Interviewer: An isoleucine on one of the target's helices meets phenylalanine, leucine and tyrosine side chains from our starting minibinder. The target is a bacterial HTH arsR-type domain-containing protein.

Its sequence is: MITDSEMDGVFQALAHATRREILDHLRDEPGIPVGQLAKKFDVSRIAVMAHLSVLERANLIVSEKDGRTRKLYLNAVPIQQIHQRWTDSFSEHFASRVTTLKQAAEQAAKQGE

The binder starts as: SEEEEEEDEEFRELFEETVREGRRRLPGVPENVIKAIAANVLEVLAAGGEVTINTTDPTIAITIIVITPIARRLLREYRRRRRQR

The predicted pose of the binder on its target:
């Protein structure tokens, strides 16, 4: 389960358009080299590198060195964990209620004559 | 290229120094906030723009106020060193 501190970090990292666009590119082109990614943006390479550090600290990207090249991948796990915090409990509660009603109906049918 | 890798590493060091200086001056502000603001400020400054404060959150506002001059100084130093090569 994601902690509140980790969740705050993810929200801070997502609260900037350039960082969201970086994640969009990593979704579409897993393993893109840093230099190639930076060329897609109208902001300076300095800014791109700073944004990557923010995303990496939030565990939203993973990098891998391949020789002289740093390749980047989206890590959606923290986003998934945030999504699950308020949706899985609702979904599990609803499914449990349906299962309980089904079990009660099945038990009544078996006890019928 | 090798030259791009060296420039990226120099910037990483400079960005980390911006964050460290911000943390010294803002011990009560979480590191993730300081890092995010430093990156946002550097994007504006590197484009030649003016940093504005468009927030009612006092923690965010004070962090922008403190980080902006640090980032501006270190960006100037970084660019000066690149021109001297």
């Amino acid at each position: 389960m994601i902690t509140d501190s980790e969740m705050d970090g993810v929200f801070q990292a997502l609260a900037h358009a350039t960082r969201r666009e970086i994640l969009d590119h990593l979704r579409d082109e897993p393993g893109i080299p840093v230099g190639q990614l930076a060329k897609k943006f109208d902001v300076s390479r300095i800014a791109v590198m700073a944004h990557l550090s923010v995303l990496e600290r939030a565990n939203l990207i993973v990098s891998e060195k391949d020789g002289r090249t740093r390749k980047l991948y989206l890590n959606a796990v923290p986003i998934q964990q945030i999504h699950q915090r308020w949706t899985d409990s609702f979904s599990e509660h609803f499914a449990s209620r349906v299962t309980t009603l089904k079990q009660a109906a099945e038990q009544a049918a078996k006890q019928g004559e | 290229s090798e030259e791009e890798e060296e420039e990226d590493e120099e910037f990483r060091e400079l960005f980390e120094e911006t964050v460290r200086e911000g943390r010294r001056r803002l011990p009560g502000v979480p590191e993730n906030v300081i890092k995010a603001i430093a990156a946002n400020v550097l994007e504006v400054l590197a484009a030649g723009g003016e940093v504005t404060i468009n927030t009612t959150d006092p923690t965010i506002a004070i962090t922008i106020i403190v980080i902006t001059p640090i980032a501006r100084r270190l960006l100037r130093e970084y660019r000066r060193r690149r021109r001297q090569r």

What kind of evidence do we have?

Designer: Structures and binding effects alike are computed, so they are presumably reasonable guesses, but none is measured.

Interviewer: Is the binder predicted to bind better with N32Y and I34V?

Designer: Yes, far better, and both carry forward. On the binder's second helix, N32 touches only the target's G9, whereas Y32 lies across its D8, G9 and Q12. Glycine leaves room that a flat ring can plausibly fill. Position 34 makes no lasting contact either way, though V34 could help indirectly.

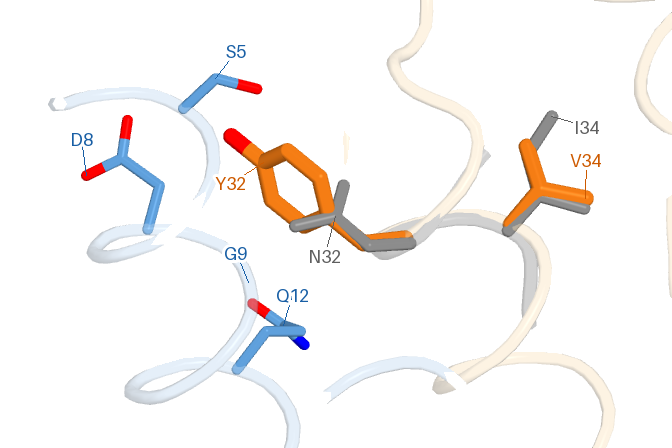
N32Y and I34V near target S5, D8, G9 and Q12, with old side chains gray, new ones orange and target residues blue. Only one of the repeated predictions is pictured each time, with dashes for its possible hydrogen bonds; the description keeps to bonds found in a majority of the models.

Interviewer: How does E43D with R79Y rank against the best design so far?

Designer: Far weaker in the prediction, with no reliable placement on the target. E43 hydrogen-bonds to the target's H16, T18 and H51, which a shorter aspartate may not reach. R79, on the third helix, only grazes target I46.

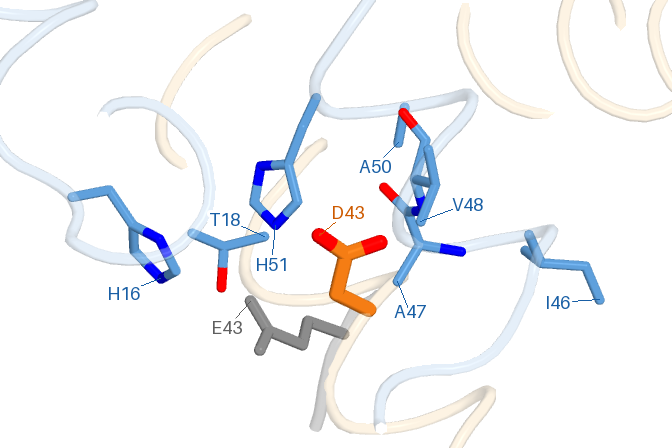
E43D laid onto the earlier pose, near target H16, T18 and H51.

Interviewer: With D8N and E31W, would predicted binding stay the same?

Designer: No, it would fall sharply, leaving the binder's position uncertain. Binder D8, on the first helix, forms a salt bridge with target R45, and E31 forms one with target R57. Both replacements remove the charge those pairings need.

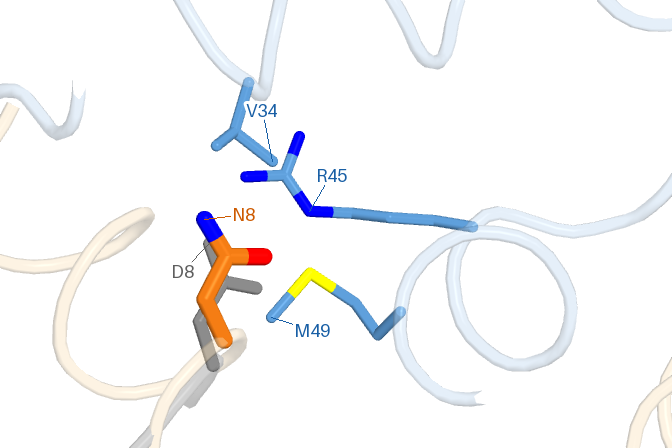
D8N laid onto the earlier pose, near target V34, R45 and M49.

Interviewer: Do D8Y and N40T improve predicted binding?

Designer: No, it is far worse, without a dependable pose. Tyrosine puts a bulky, neutral ring where the aspartate meets target R45 and M49. Threonine may also lose N40's hydrogen bond to target R19.

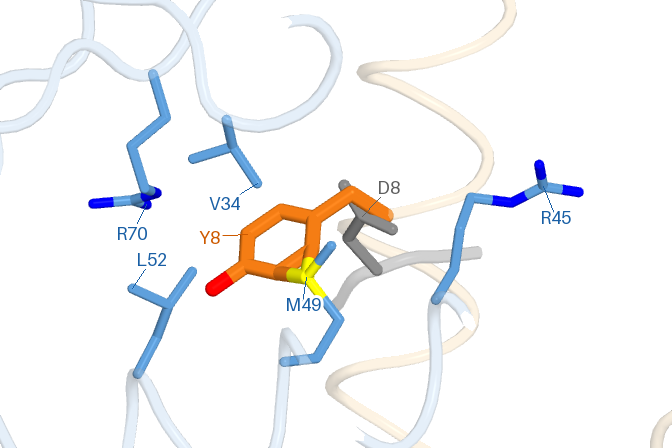
D8Y near target V34, R45, M49 and R70.

Interviewer: Which looks stronger, the best design so far or a variant with E5D and A39L?

Designer: The existing design, by a wide predicted margin; the variant finds no convincing fit. A39 sits against the target's A50 and H51, where leucine may be too large. Shortening E5 could also break its salt bridge with target K65.

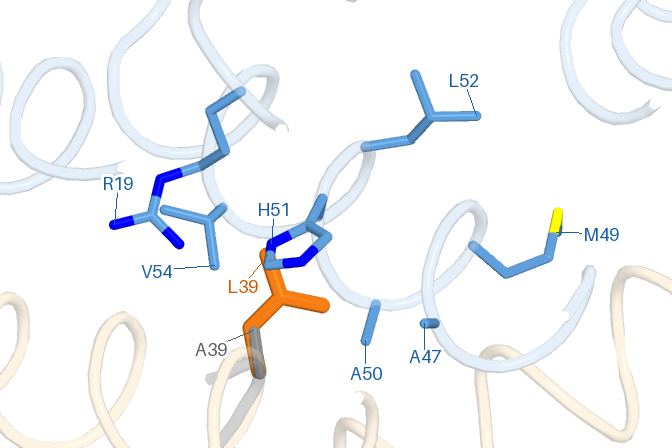
A39L laid onto the earlier pose, near target A50, H51 and V54.

Interviewer: Would E16P, E31K and L75V leave binding unchanged?

Designer: No, a steep drop is predicted, and the placement is unreliable. Proline gives up E16's hydrogen bond to target S53 and may distort the first helix. K31 would face the like charge of target R57, and valine has less reach than L75 toward target I46. Any of these could matter.

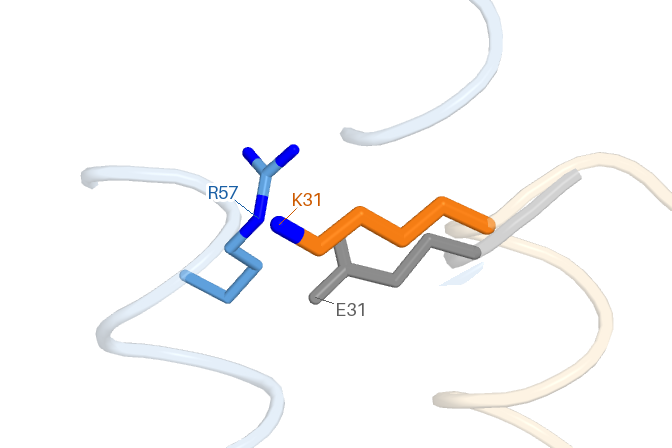
E31K laid onto the earlier pose, near target R57.

Interviewer: Is binding expected to improve with N40A, L42K and E43R?

Designer: No, it looks far worse, with no trustworthy pose. Alanine cannot make N40's hydrogen bond to target R19, and arginine swaps the acceptor facing target H16, T18 and H51 for a long, positive donor. Lysine adds charge where L42 only brushes target A50.

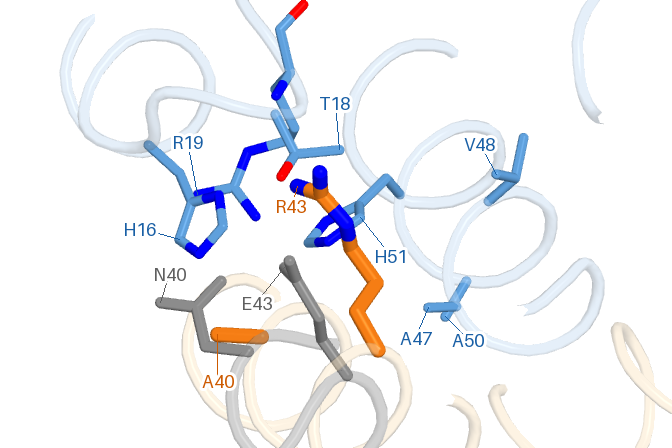
E43R and N40A laid onto the earlier pose, near target H16, T18, R19 and H51.

Interviewer: Where does E4V with E31D rank?

Designer: Far below the best design so far in predicted binding, and its pose is doubtful. E4 hardly reaches target R45, and D31 keeps the charge that pairs with target R57. Lost reach is possible, but the contacts hardly explain so large a drop.

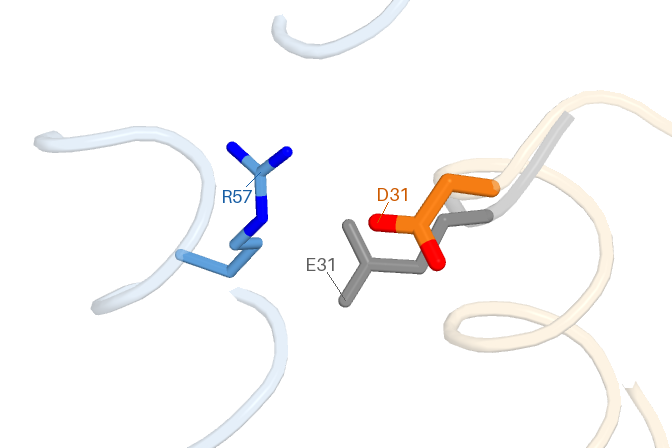
E31D laid onto the earlier pose, near target R57.

Interviewer: If D8E and A39E were the only differences, would binding hold?

Designer: No, it is predicted to fall a long way, with no settled arrangement. E8 keeps its charge but lengthens the side chain facing target R45. E39 brings bulk and charge into alanine's place against target A50 and H51, probably a poor fit.

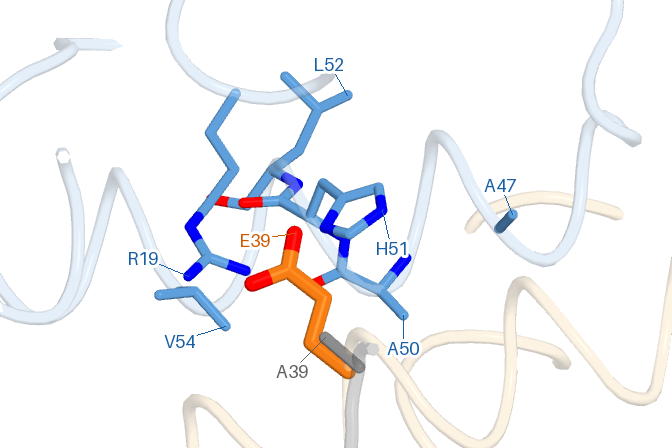
A39E laid onto the earlier pose, near target A47, A50 and H51.

Interviewer: Does the binder do better with E2K, F15L and L75M?

Designer: No, predicted binding is far worse and the pose uncertain. K2 reverses the charge that pairs with target R68. Leucine offers less surface than F15 to target A50 and S53, while methionine puts a more flexible chain beside target I46.

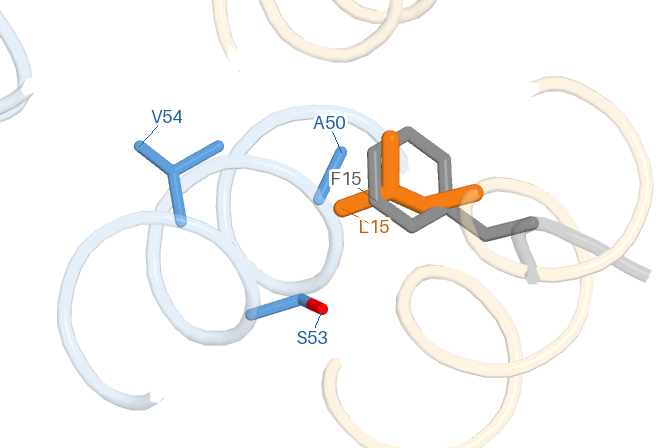
F15L laid onto the earlier pose, near target A50, S53 and V54.

Interviewer: How do E16D, K35D and N40D together compare with the best design so far?

Designer: The variant is predicted to be stronger, so all three carry forward. D16 trades a hydrogen bond to target S53 for a salt bridge with target R57. K35 lies against that same arginine; D35 pairs with it instead, though it gives up target S53 and V54. D40 only skims target H16, R19 and H51. Better charge matching around R57 is a likely reason, but no mutation is isolated.

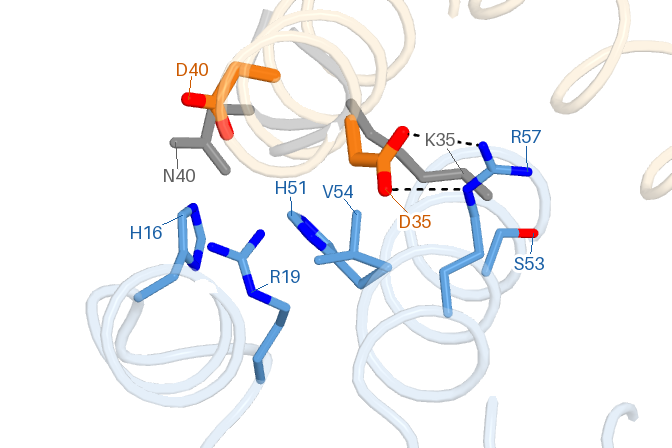
K35D and N40D near target H16, R19, S53 and R57.

Interviewer: Would adding F11A and R12F leave predicted binding the same?

Designer: No, it would increase, and both are kept. R12 pairs with target E56 but sits close to the positive target R70. F12 instead nestles against the target's V34, M49, L52 and R70, a largely hydrophobic patch suited to a ring. A11 still touches target I46 and M49 but loses A50; its smaller size may make room for the neighbouring ring.

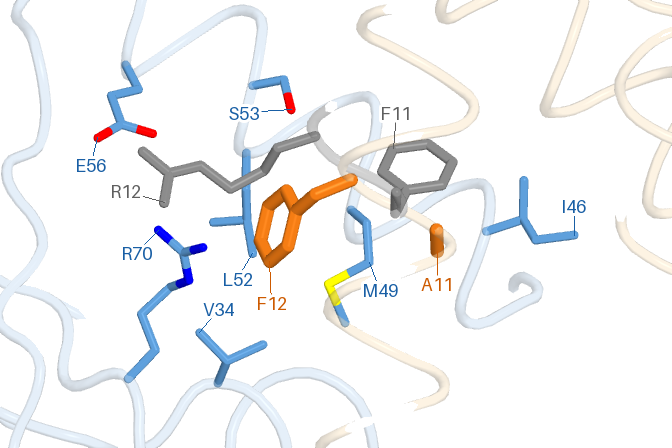
R12F and F11A near target V34, I46, M49, L52 and R70.

Interviewer: Do A39T and D40N strengthen binding?

Designer: No, it is predicted to be far worse. T39 still touches target A50, while N40 loses even the aspartate's faint contacts. Binder E43 loses its hydrogen bond to target H51, and A36 leaves target Q12. Perhaps the branched threonine nudges the helix away, though the lost charge could contribute.

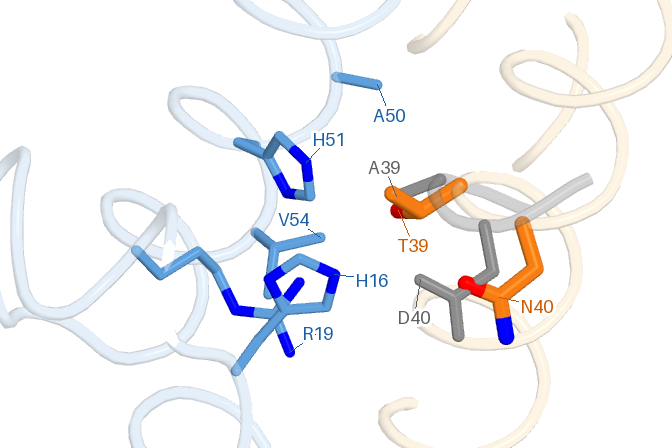
A39T and D40N near target H16, R19, A50 and H51.

Interviewer: Rank E2D, F15L and E43Q against the best design so far.

Designer: The existing design is predicted to bind far more strongly. D2 keeps the salt bridge to target R68. However, F15 spans the target's A50, S53, V54 and R57, and leucine reaches only A50 and S53. Q43 touches target A47 and A50 but loses the hydrogen bond to H51. Either loss may be costly.

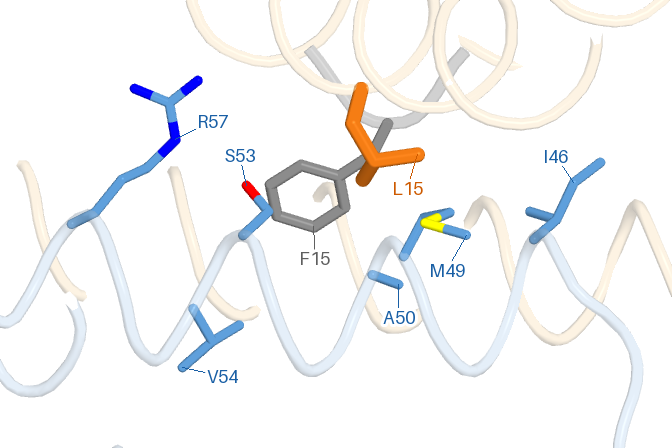
F15L near target A50, S53, V54 and R57.

Interviewer: Would binding stay the same with E7I and E43A?

Designer: No, it is expected to decrease. A43 still touches target A47 but cannot hydrogen-bond to H51, while I7 gives up a marginal contact with target R45. The missing hydrogen bond seems the likelier cause, since every variant replacing E43 fares worse, although always alongside other mutations.

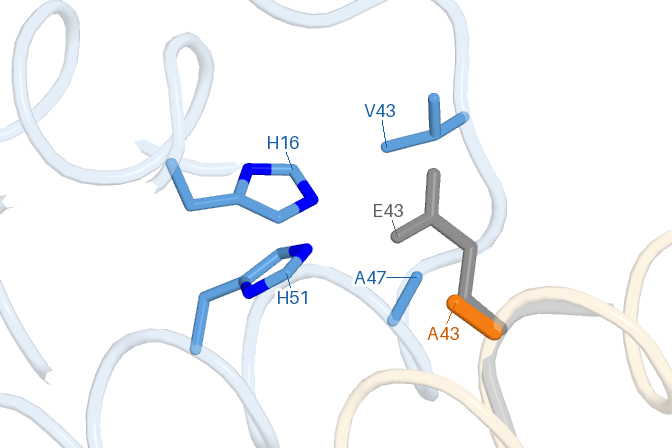
E43A near target H16, V43, A47 and H51.

Interviewer: Are D8N and A39M predicted to bind better?

Designer: No, far worse. N8 turns the salt bridge with target R45 into a hydrogen bond. M39 adds contact with target H51, yet binder F12 loses the target's V34, L52 and R70. A larger residue at 39 may shift the whole binder, though the weaker pairing at 8 could also matter.

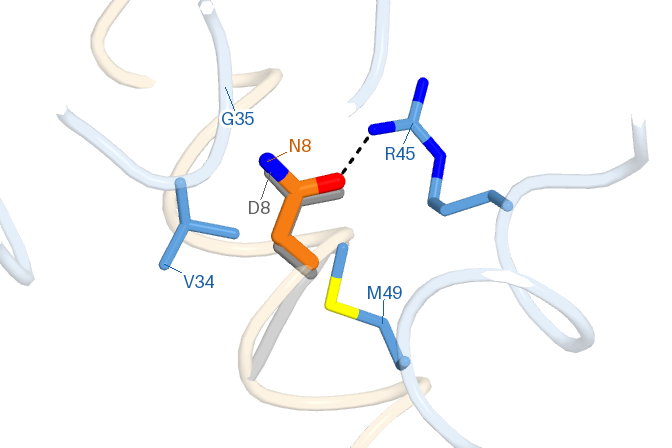
D8N near target V34, R45 and M49.

Interviewer: Which design comes out best overall?

Designer: The one combining F11A, R12F, E16D, N32Y, I34V, K35D and N40D. It is predicted to bind far better than the start, with a confidently modelled interface.

Its sequence is: SEEEEEEDEEAFELFDETVREGRRRLPGVPEYVVDAIAADVLEVLAAGGEVTINTTDPTIAITIIVITPIARRLLREYRRRRRQR

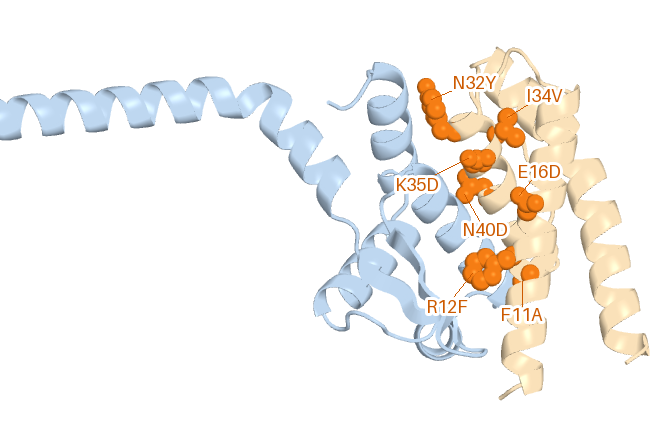
The final complex, with the target pale blue, the binder pale orange and side chains differing from the start as orange spheres.

Interviewer: So what does this target want from a binder?

Designer: The predictions favor aromatic rings at three binder positions: F12 on the target's V34, M49 and L52, F15 along its A50 to R57 stretch, and Y32 over its G9. Binder A11, L14, A46 and Y78 surround target I46.

They also favor acids facing the target's arginines: E2 and E5 at R68, D8 at R45, E9 at R70, and D16 and D35 near R57. Binder E43 supplies the hydrogen bond to target H51, and position 39 seems to need something as small as alanine against target A50.

They disfavor enlarging A39, trimming F15, replacing D8 or E43 even conservatively, and placing positive charge beside the target's arginines. Since the mutations always come in groups, each of these preferences remains an inference.